Tuning a nanobody against an ArsR family transcriptional regulator

The surface covered by the binder lies where helices of the target meet its strands, and it mixes hydrophobic side chains with polar and positively charged ones. The target is an ArsR family transcriptional regulator from Methanomicrobiales, or possibly one domain of it, and the binder is a nanobody. All structures and outcomes here come from a predictive model, not from measurement, and real binding may differ.

Target sequence: MRERLRRINLQRQMLTLITSKPGCTLQELFETYSESHRSWEIRYHLQWLVRHGVVALRPGPRAIHCYPTGKRLAC

Starting nanobody: QVQLVESGGSLVQPGGSLRLSCAASGRSVIIFNMGWFRQAPGKEREFVAAIGIGDGETNYADSAKGRFTLSRDNTKNTVYLQMNSLKPDDTAVYYCAASRSLLIGYSPSDYDYWGQGTQVTVSS

This is the structural model for those sequences.
Amino acid sequence: MRERLRRINLQRQMLTLITSKPGCTLQELFETYSESHRSWEIRYHLQWLVRHGVVALRPGPRAIHCYPTGKRLAC
Amino acid sequence: QVQLVESGGSLVQPGGSLRLSCAASGRSVIIFNMGWFRQAPGKEREFVAAIGIGDGETNYADSAKGRFTLSRDNTKNTVYLQMNSLKPDDTAVYYCAASRSLLIGYSPSDYDYWGQGTQVTVSS
Repeated sequence: MRERLRRINLQRQMLTLITSKPGCTLQELFETYSESHRSWEIRYHLQWLVRHGVVALRPGPRAIHCYPTGKRLAC
Repeated sequence: QVQLVESGGSLVQPGGSLRLSCAASGRSVIIFNMGWFRQAPGKEREFVAAIGIGDGETNYADSAKGRFTLSRDNTKNTVYLQMNSLKPDDTAVYYCAASRSLLIGYSPSDYDYWGQGTQVTVSS
């Protein structure tokens, strides 16, 4: 129960961050949540957001940048 | 689409070292999880090492831990597998692989793109 709620909160937090800071790097995103979540959790939820079209990743010269697409999270 | 080309495989003596390279073209390596697999004659392709997008987390098979180092050079669009303390059991064709998934995969079915392989032979 708490673990399911924690996962939902991470996805919403990540989307909120990306929406408030379009073009933030993958590294910034991992650094923001690395103290509270493991790498695989961050990867899982980011992959989910990308696969469902909620977040877009754009490669730059030295980093990948994250952008919101405007699509909202489903429950 | 991404094309992967491995190089650096050769014949070496036990205890020797090799560095394998996997050059990517068509797409940047920074948008994939990248892995190395190997296949000995008569055996299935097995996981060796992977490096994760984002934080660069590395994961190694038990047989590789402490001897192999996976790294990524984004400016050359290349990943490397540094292999030290090589043993005859390390003899295999080594394959570079890339996955569009952000999750780190340990099975060949977890990877979408593959190179042609490079032969590593460890014998006296």

Residues are numbered sequentially along each chain, not by an antibody scheme. All three of the nanobody's binding loops touch the target at the outset. In CDR1, Ile31 rests on the target's Ile64. In CDR2, Ile53 lies against the target's Leu26 and Ile64 and makes a backbone hydrogen bond to its Arg43, while Asp55 and Glu57 reach its Ser39. In CDR3, Leu102 covers the target's Leu46 and Gln47, and Leu103 and Ile104 lean on its Arg43. Every substitution is made in the nanobody, and each design is built from and compared with the best one so far, called the working design.

The first design changes glutamate 57 to serine, and its predicted affinity is lower. In CDR2, the glutamate hydrogen bonds to the target's Ser39. Serine is shorter and uncharged, and may not reach that partner in this arrangement of the loops, but the model cannot place the variant reliably enough to tell. The starting sequence remains the working design.

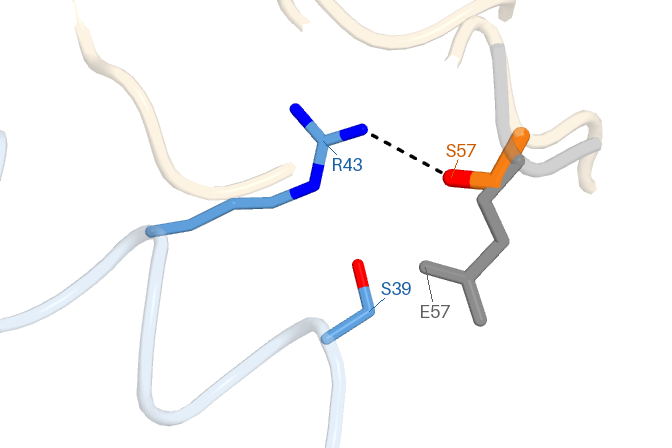
Glutamate 57 to serine beside the target's Ser39 and Arg43, with the old side chain gray, the new one orange and target residues blue. In every panel, a dashed line is a polar contact in that particular model; the discussion ignores those that don't recur across predictions.

Changing isoleucine 31 to valine and aspartate 55 to lysine gives a design that comes out behind in the prediction. Valine offers less surface to the target's Ile64. Asp55 packs against the target's Phe30, hydrogen bonds to its Ser39 and forms a salt bridge with its Arg43, so lysine would bring like charges together. That repulsion is a plausible cause, though no dependable structure emerges and the two effects cannot be separated.

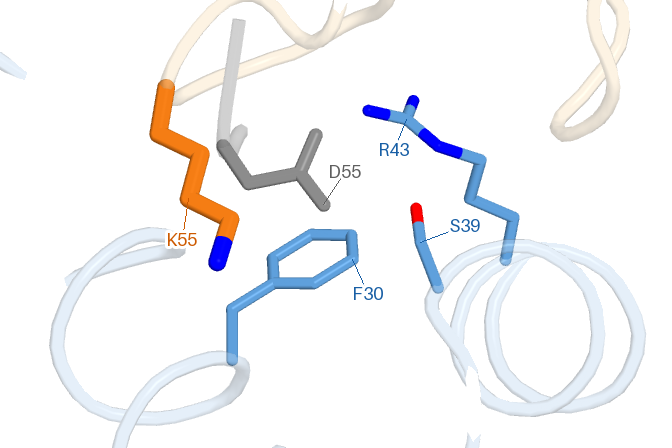
Aspartate 55 to lysine, overlaid on the earlier pose, with the target's Phe30, Ser39 and Arg43.

In CDR3, leucine 102 to glutamine with isoleucine 104 to glutamine is computed to be unfavorable. The original side chains lie against the target's Leu46, Gln47 and Arg43. Even glutamine and arginine have hydrocarbon stems that can support nonpolar packing, and two new amides may suit that surface poorly. The variant's own contacts are uncertain.

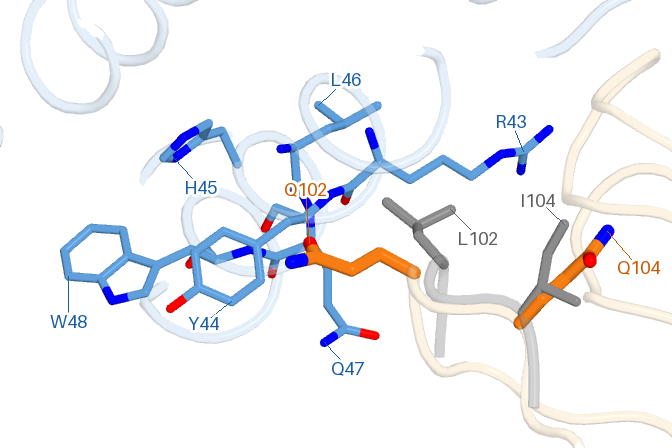
Leucine 102 and isoleucine 104 to glutamine, overlaid on the earlier pose, near the target's Arg43, Leu46 and Gln47.

Aspartate 55 to glycine, paired with isoleucine 104 to leucine, is expected to give a weaker binder. Leucine preserves the hydrophobic character next to the target's Arg43, whereas glycine removes the carboxylate that pairs with that arginine. The model finds no clear binding arrangement, and either substitution could contribute.

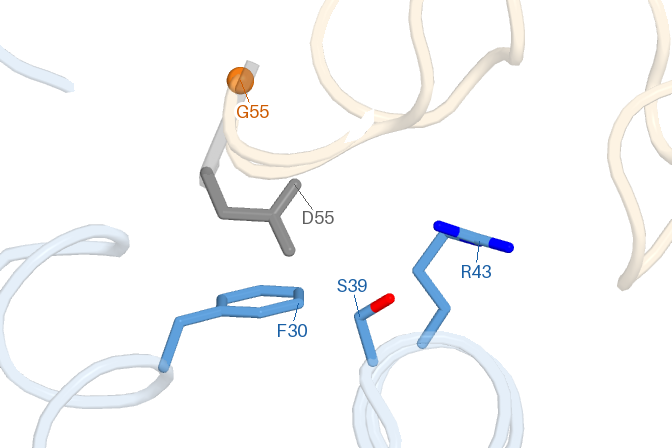
Aspartate 55 to glycine, with the target's Phe30, Ser39 and Arg43.

On its own, aspartate 55 to glycine is inferior by the score. Once more the complex is poorly defined, but here the loss belongs to one position. Glycine has no side chain to meet the target's Phe30, Ser39 or Arg43, and it also loosens the backbone. This substitution could account for the previous result without any harm from Leu104.

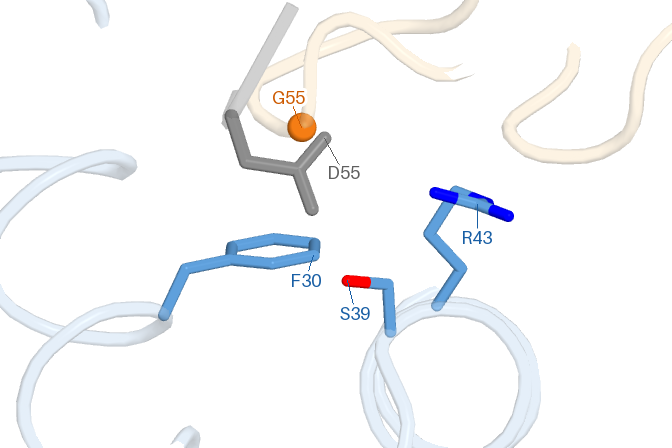
The single substitution of aspartate 55 to glycine, near the target's Phe30, Ser39 and Arg43.

With aspartate 55 to proline and leucine 102 to isoleucine, predicted affinity is lower. Proline cannot form the salt bridge to the target's Arg43, and it constrains the CDR2 backbone. Isoleucine keeps a nonpolar group facing the target's Leu46. Without a trustworthy pose, the pair says little about isoleucine itself, and the working design is still the starting sequence.

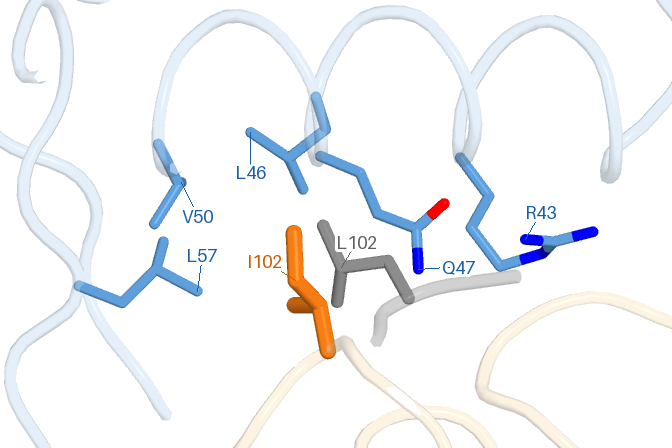
Leucine 102 to isoleucine among the target's Arg43, Leu46, Gln47, Val50 and Leu57.

The design with valine 29 to threonine and glycine 54 to tyrosine comes out ahead in the prediction. Position 29, in CDR1, has no lasting target contact before or after. In CDR2, Gly54 only grazes the target's Leu26 and Phe30, whereas tyrosine lays its ring against Leu26 and Ile64. Filling this hydrophobic space is the likely benefit, although the substitutions are not tested apart.

The nanobody also shifts on the target. Its Phe32 now meets the target's Leu26 and Leu57, and its Glu57 packs against Ser39. In exchange, Ile31 leaves the target's Ile64, and Ile53 loses both its contact with Leu26 and its backbone hydrogen bond to Arg43. This becomes the working design.

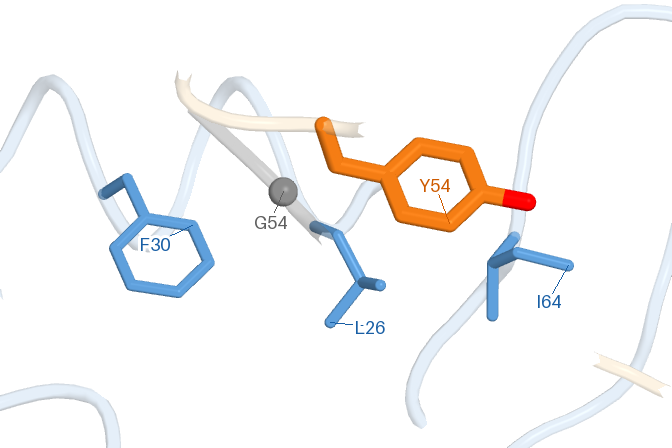
Glycine 54 to tyrosine, with the target's Leu26, Phe30 and Ile64.

Glutamate 57 to aspartate together with leucine 102 to serine is computed to be strongly unfavorable, and both are discarded. Aspartate keeps the charge but shortens the reach toward the target's Ser39. Leu102 packs on the target's Leu46 and Gln47, with backbone hydrogen bonds to Arg43 and Gln47. Serine could in principle keep those bonds but would supply little of the packing, which may be why the model no longer settles on a complex.

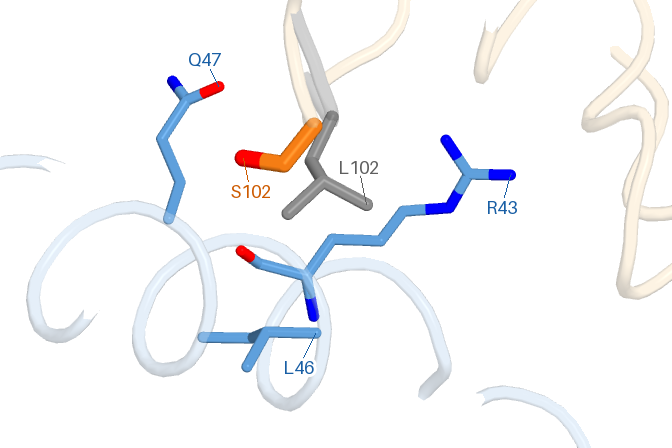
Leucine 102 to serine, overlaid on the earlier pose, with the target's Arg43, Leu46 and Gln47.

Serine 101 to aspartate and leucine 103 to lysine, both in CDR3, yield what is expected to be a weaker binder. Ser101 hydrogen bonds to the target's Gln47, and Leu103 lies against its Arg43 and Gln47. The substitutions introduce two charges, one of them positive and close to the arginine. Either might disturb the loop's fit, but the new contacts are unresolved, and neither is kept.

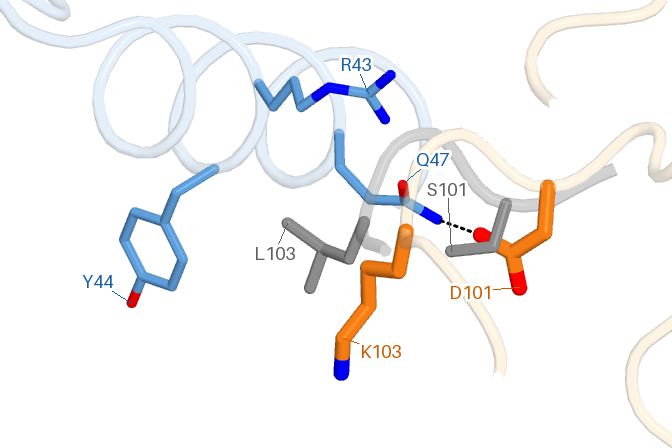
Leucine 103 to lysine and serine 101 to aspartate, near the target's Arg43, Tyr44 and Gln47.

Leucine 103 to proline falls far behind in the prediction. Proline is nonpolar, but its ring folds back onto the backbone and cannot extend along the target's Arg43 and Gln47 as leucine does. It may also distort the neighboring backbone at position 102, which hydrogen bonds to the target. No convincing pose is found, and leucine stays.

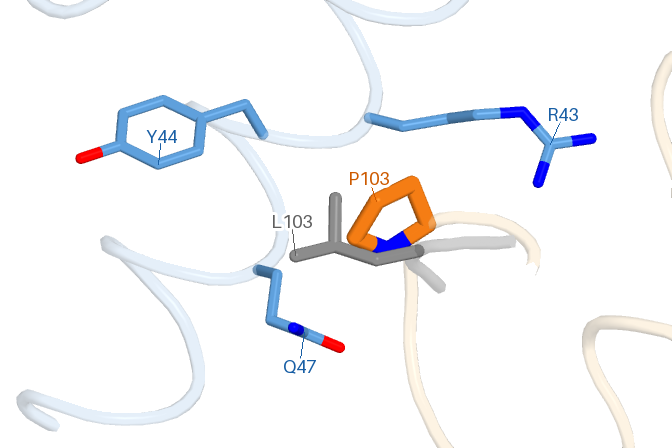
Leucine 103 to proline, overlaid on the earlier pose, with the target's Arg43, Tyr44 and Gln47.

For leucine 102 to isoleucine alone, predicted affinity is higher. Isoleucine retains the packing on the target's Leu46 and Gln47 and the backbone hydrogen bond to Arg43. It gives up the bond to Gln47 but adds packing against Arg43. Since the two side chains are isomers, the gain probably comes from shape. The earlier loss with isoleucine may therefore reflect the accompanying Pro55 or the different starting pose. Ile102 joins the working design.

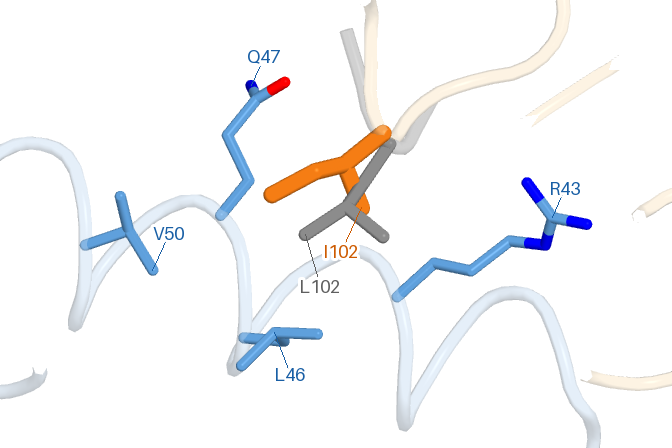
Leucine 102 to isoleucine, with the target's Arg43, Leu46, Gln47 and Val50.

In CDR1, serine 28 to glutamine with phenylalanine 32 to tryptophan is inferior by the score. Position 28 loses a faint contact with the target's Pro59. Tryptophan keeps phenylalanine's contact with the target's Leu26 but trades Leu57 for Phe30 and Leu46. Meanwhile the nanobody's Ile30 parts from the target's Leu57, and its Ile104 from Arg43. The larger ring may find new partners at its neighbors' expense, and the pair is dropped.

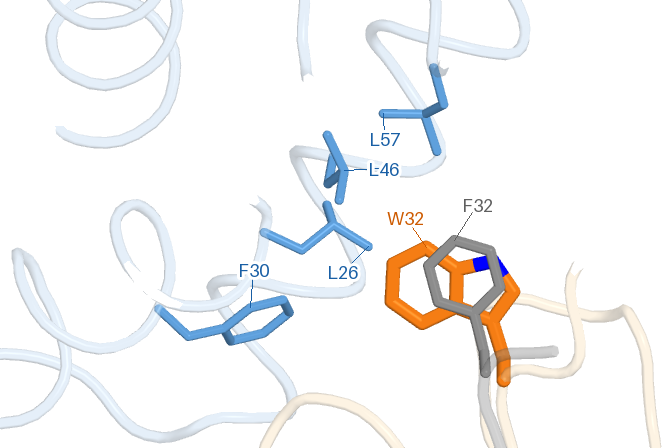
Phenylalanine 32 to tryptophan among the target's Leu26, Phe30, Leu46 and Leu57.

Phenylalanine 32 to isoleucine and leucine 103 to methionine are together computed to be favorable. Ile32 stays on the target's Leu26 and touches Ile64 in place of Leu57, while the nanobody's Ile102 gains contacts with the target's Val50 and Leu57. Met103 keeps the packing on the target's Arg43 and Gln47 and extends to Tyr44. A smaller residue at 32 may leave room for CDR3, and flexible methionine may follow the helix surface more closely. The credit cannot be divided, and both are carried forward.

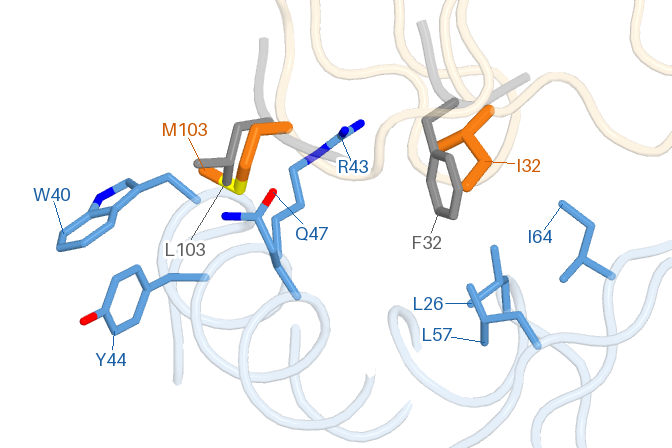
Leucine 103 to methionine and phenylalanine 32 to isoleucine, with target residues including Leu26, Arg43, Tyr44, Gln47 and Ile64.

Combining glycine 52 to leucine with methionine 103 to threonine is expected to make a much weaker binder. Gly52, in CDR2, just brushes the target's Arg43, and a leucine there could crowd it. Threonine is probably too short to span the target's Arg43, Tyr44 and Gln47 as methionine does. The modelled complex is too uncertain to distinguish these explanations, and the working design stands.

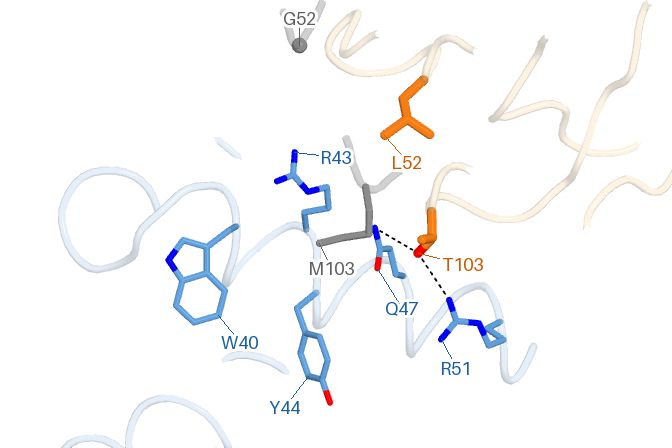
Methionine 103 to threonine and glycine 52 to leucine, near the target's Trp40, Arg43, Tyr44 and Gln47.

Glutamate 57 to serine, this time with aspartate 110 to serine, is superior by the score. In the working design, Glu57 packs on the target's Ser39 and forms a salt bridge with its Arg43, and serine replaces these with hydrogen bonds to both. Position 110, in CDR3, makes no steady contact in either form. The same Ser57 was predicted to be unfavorable in the starting sequence, so its effect may depend on the shifted pose, or Ser110 may help indirectly. Both enter the working design.

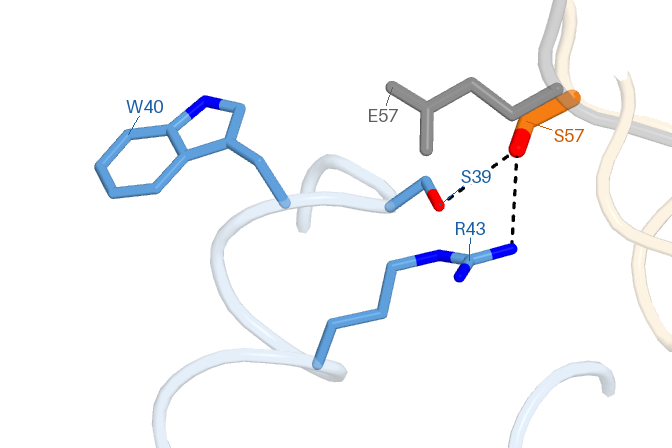
Glutamate 57 to serine, with the target's Ser39, Trp40 and Arg43.

After aspartate 55 to phenylalanine, predicted affinity is much lower. An aromatic ring might seem a good partner for the target's Phe30, but it is bulky and can replace neither the hydrogen bond to Ser39 nor the salt bridge to Arg43. As with lysine, glycine and proline here, the model finds no reliable pose, which suggests that the carboxylate helps position the nanobody. Asp55 is retained.

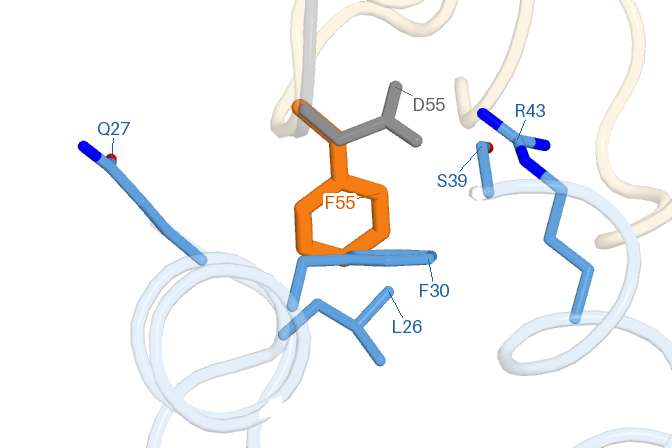
Aspartate 55 to phenylalanine, overlaid on the earlier pose, with target residues including Phe30, Ser39 and Arg43.

Isoleucine 30 to valine with serine 57 to leucine comes out behind in the prediction. Valine preserves the CDR1 contact with the target's Pro59. Leucine packs against the target's Ser39 and Arg43 but cannot hydrogen bond to them through its side chain. The nanobody's Asp55 also trades its bond to Ser39 for simple packing, its Tyr54 loses a hydrogen bond to the backbone of the target's Ile64, and its Met103 leaves Tyr44. Leucine appears to unsettle a polar network, though valine is not cleared of a part. Neither is adopted.

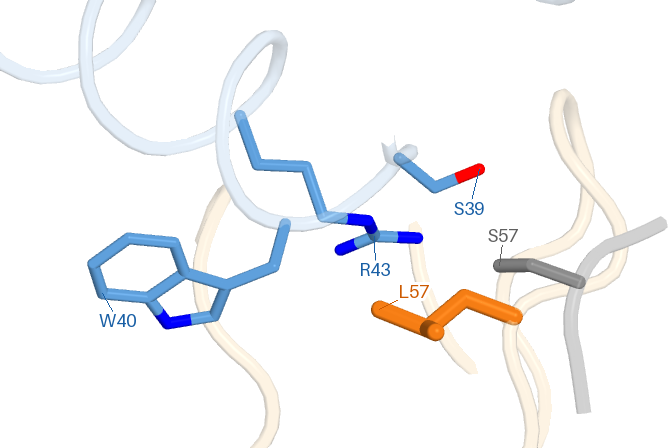
Serine 57 to leucine beside the target's Ser39, Trp40 and Arg43.

Tyrosine 54 to leucine plus methionine 103 to phenylalanine is far inferior by the score. Tyr54 by now touches the target's Leu26, Gln27, Phe30, Ala63 and Ile64 and hydrogen bonds to the Ile64 backbone. Leucine has neither its broad ring nor its hydroxyl. At 103, a rigid ring may fit the target's Arg43, Tyr44 and Gln47 less well than methionine. With no well-defined complex, either could be responsible, and both are rejected.

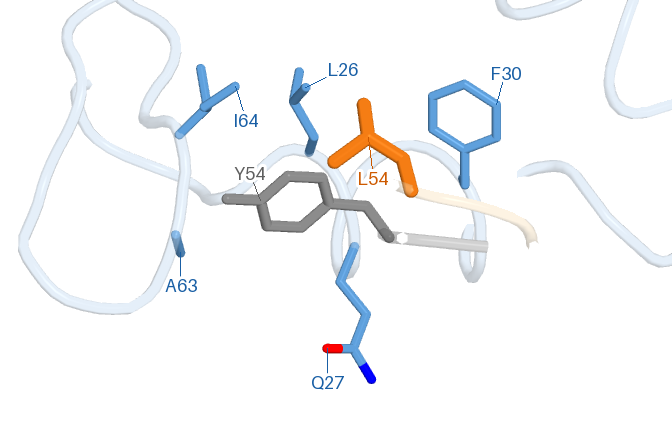
Tyrosine 54 to leucine, with the target's Leu26, Gln27, Phe30, Ala63 and Ile64.

Isoleucine 30 to threonine leaves predicted affinity essentially unchanged. Both side chains branch near the backbone and both rest on the target's Pro59, so this contact seems to tolerate a smaller, more polar residue. The working design keeps isoleucine.

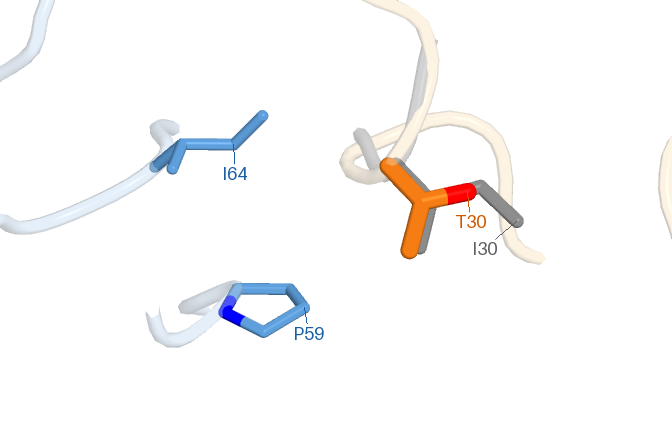
Isoleucine 30 to threonine, near the target's Pro59 and Ile64.

The best design overall carries Thr29, Ile32, Tyr54, Ser57, Ile102, Met103 and Ser110. It comes out far ahead of the starting nanobody in the prediction, and its interface is modelled with confidence.

Final nanobody: QVQLVESGGSLVQPGGSLRLSCAASGRSTIIINMGWFRQAPGKEREFVAAIGIYDGSTNYADSAKGRFTLSRDNTKNTVYLQMNSLKPDDTAVYYCAASRSIMIGYSPSSYDYWGQGTQVTVSS

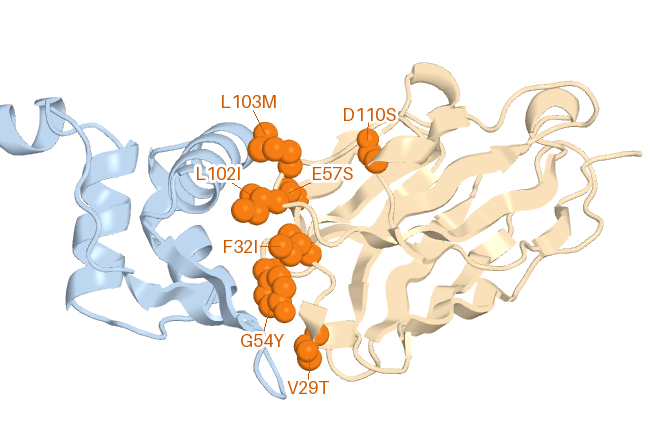
The final complex, with the target pale blue, the nanobody pale orange and the side chains that differ from the start as orange spheres.

The predictions favor a binder that surrounds the target's Arg43 and covers the hydrophobic surface beside it. On the polar side, the nanobody's Asp55 supplies the salt bridge and also bonds to the target's Ser39. A small hydroxyl at 57 reaches both residues in the final pose, while Asn33 and the backbone at 102 add hydrogen bonds to the arginine.

For packing, the predictions favor tyrosine at 54, spread across the target's Leu26, Phe30 and Ile64, with a compact aliphatic residue at 32 beside it. In CDR3 they favor isoleucine at 102 against the target's Leu46, Val50 and Leu57, a long, flexible, uncharged side chain at 103 along Arg43, Tyr44 and Gln47, and a hydrophobic neighbor at 104. At the rim, Thr29 ends up bonded to the backbone of the target's Gly60 and resting on its Arg62, and position 30 accepts isoleucine or threonine.

The clearest things to avoid, by prediction, are replacing Asp55 and putting proline at 103. On the less certain evidence of paired substitutions, the model also disfavors polar residues at 102, short, charged or aromatic ones at 103, leucine at 52, 54 or 57, and tryptophan at 32.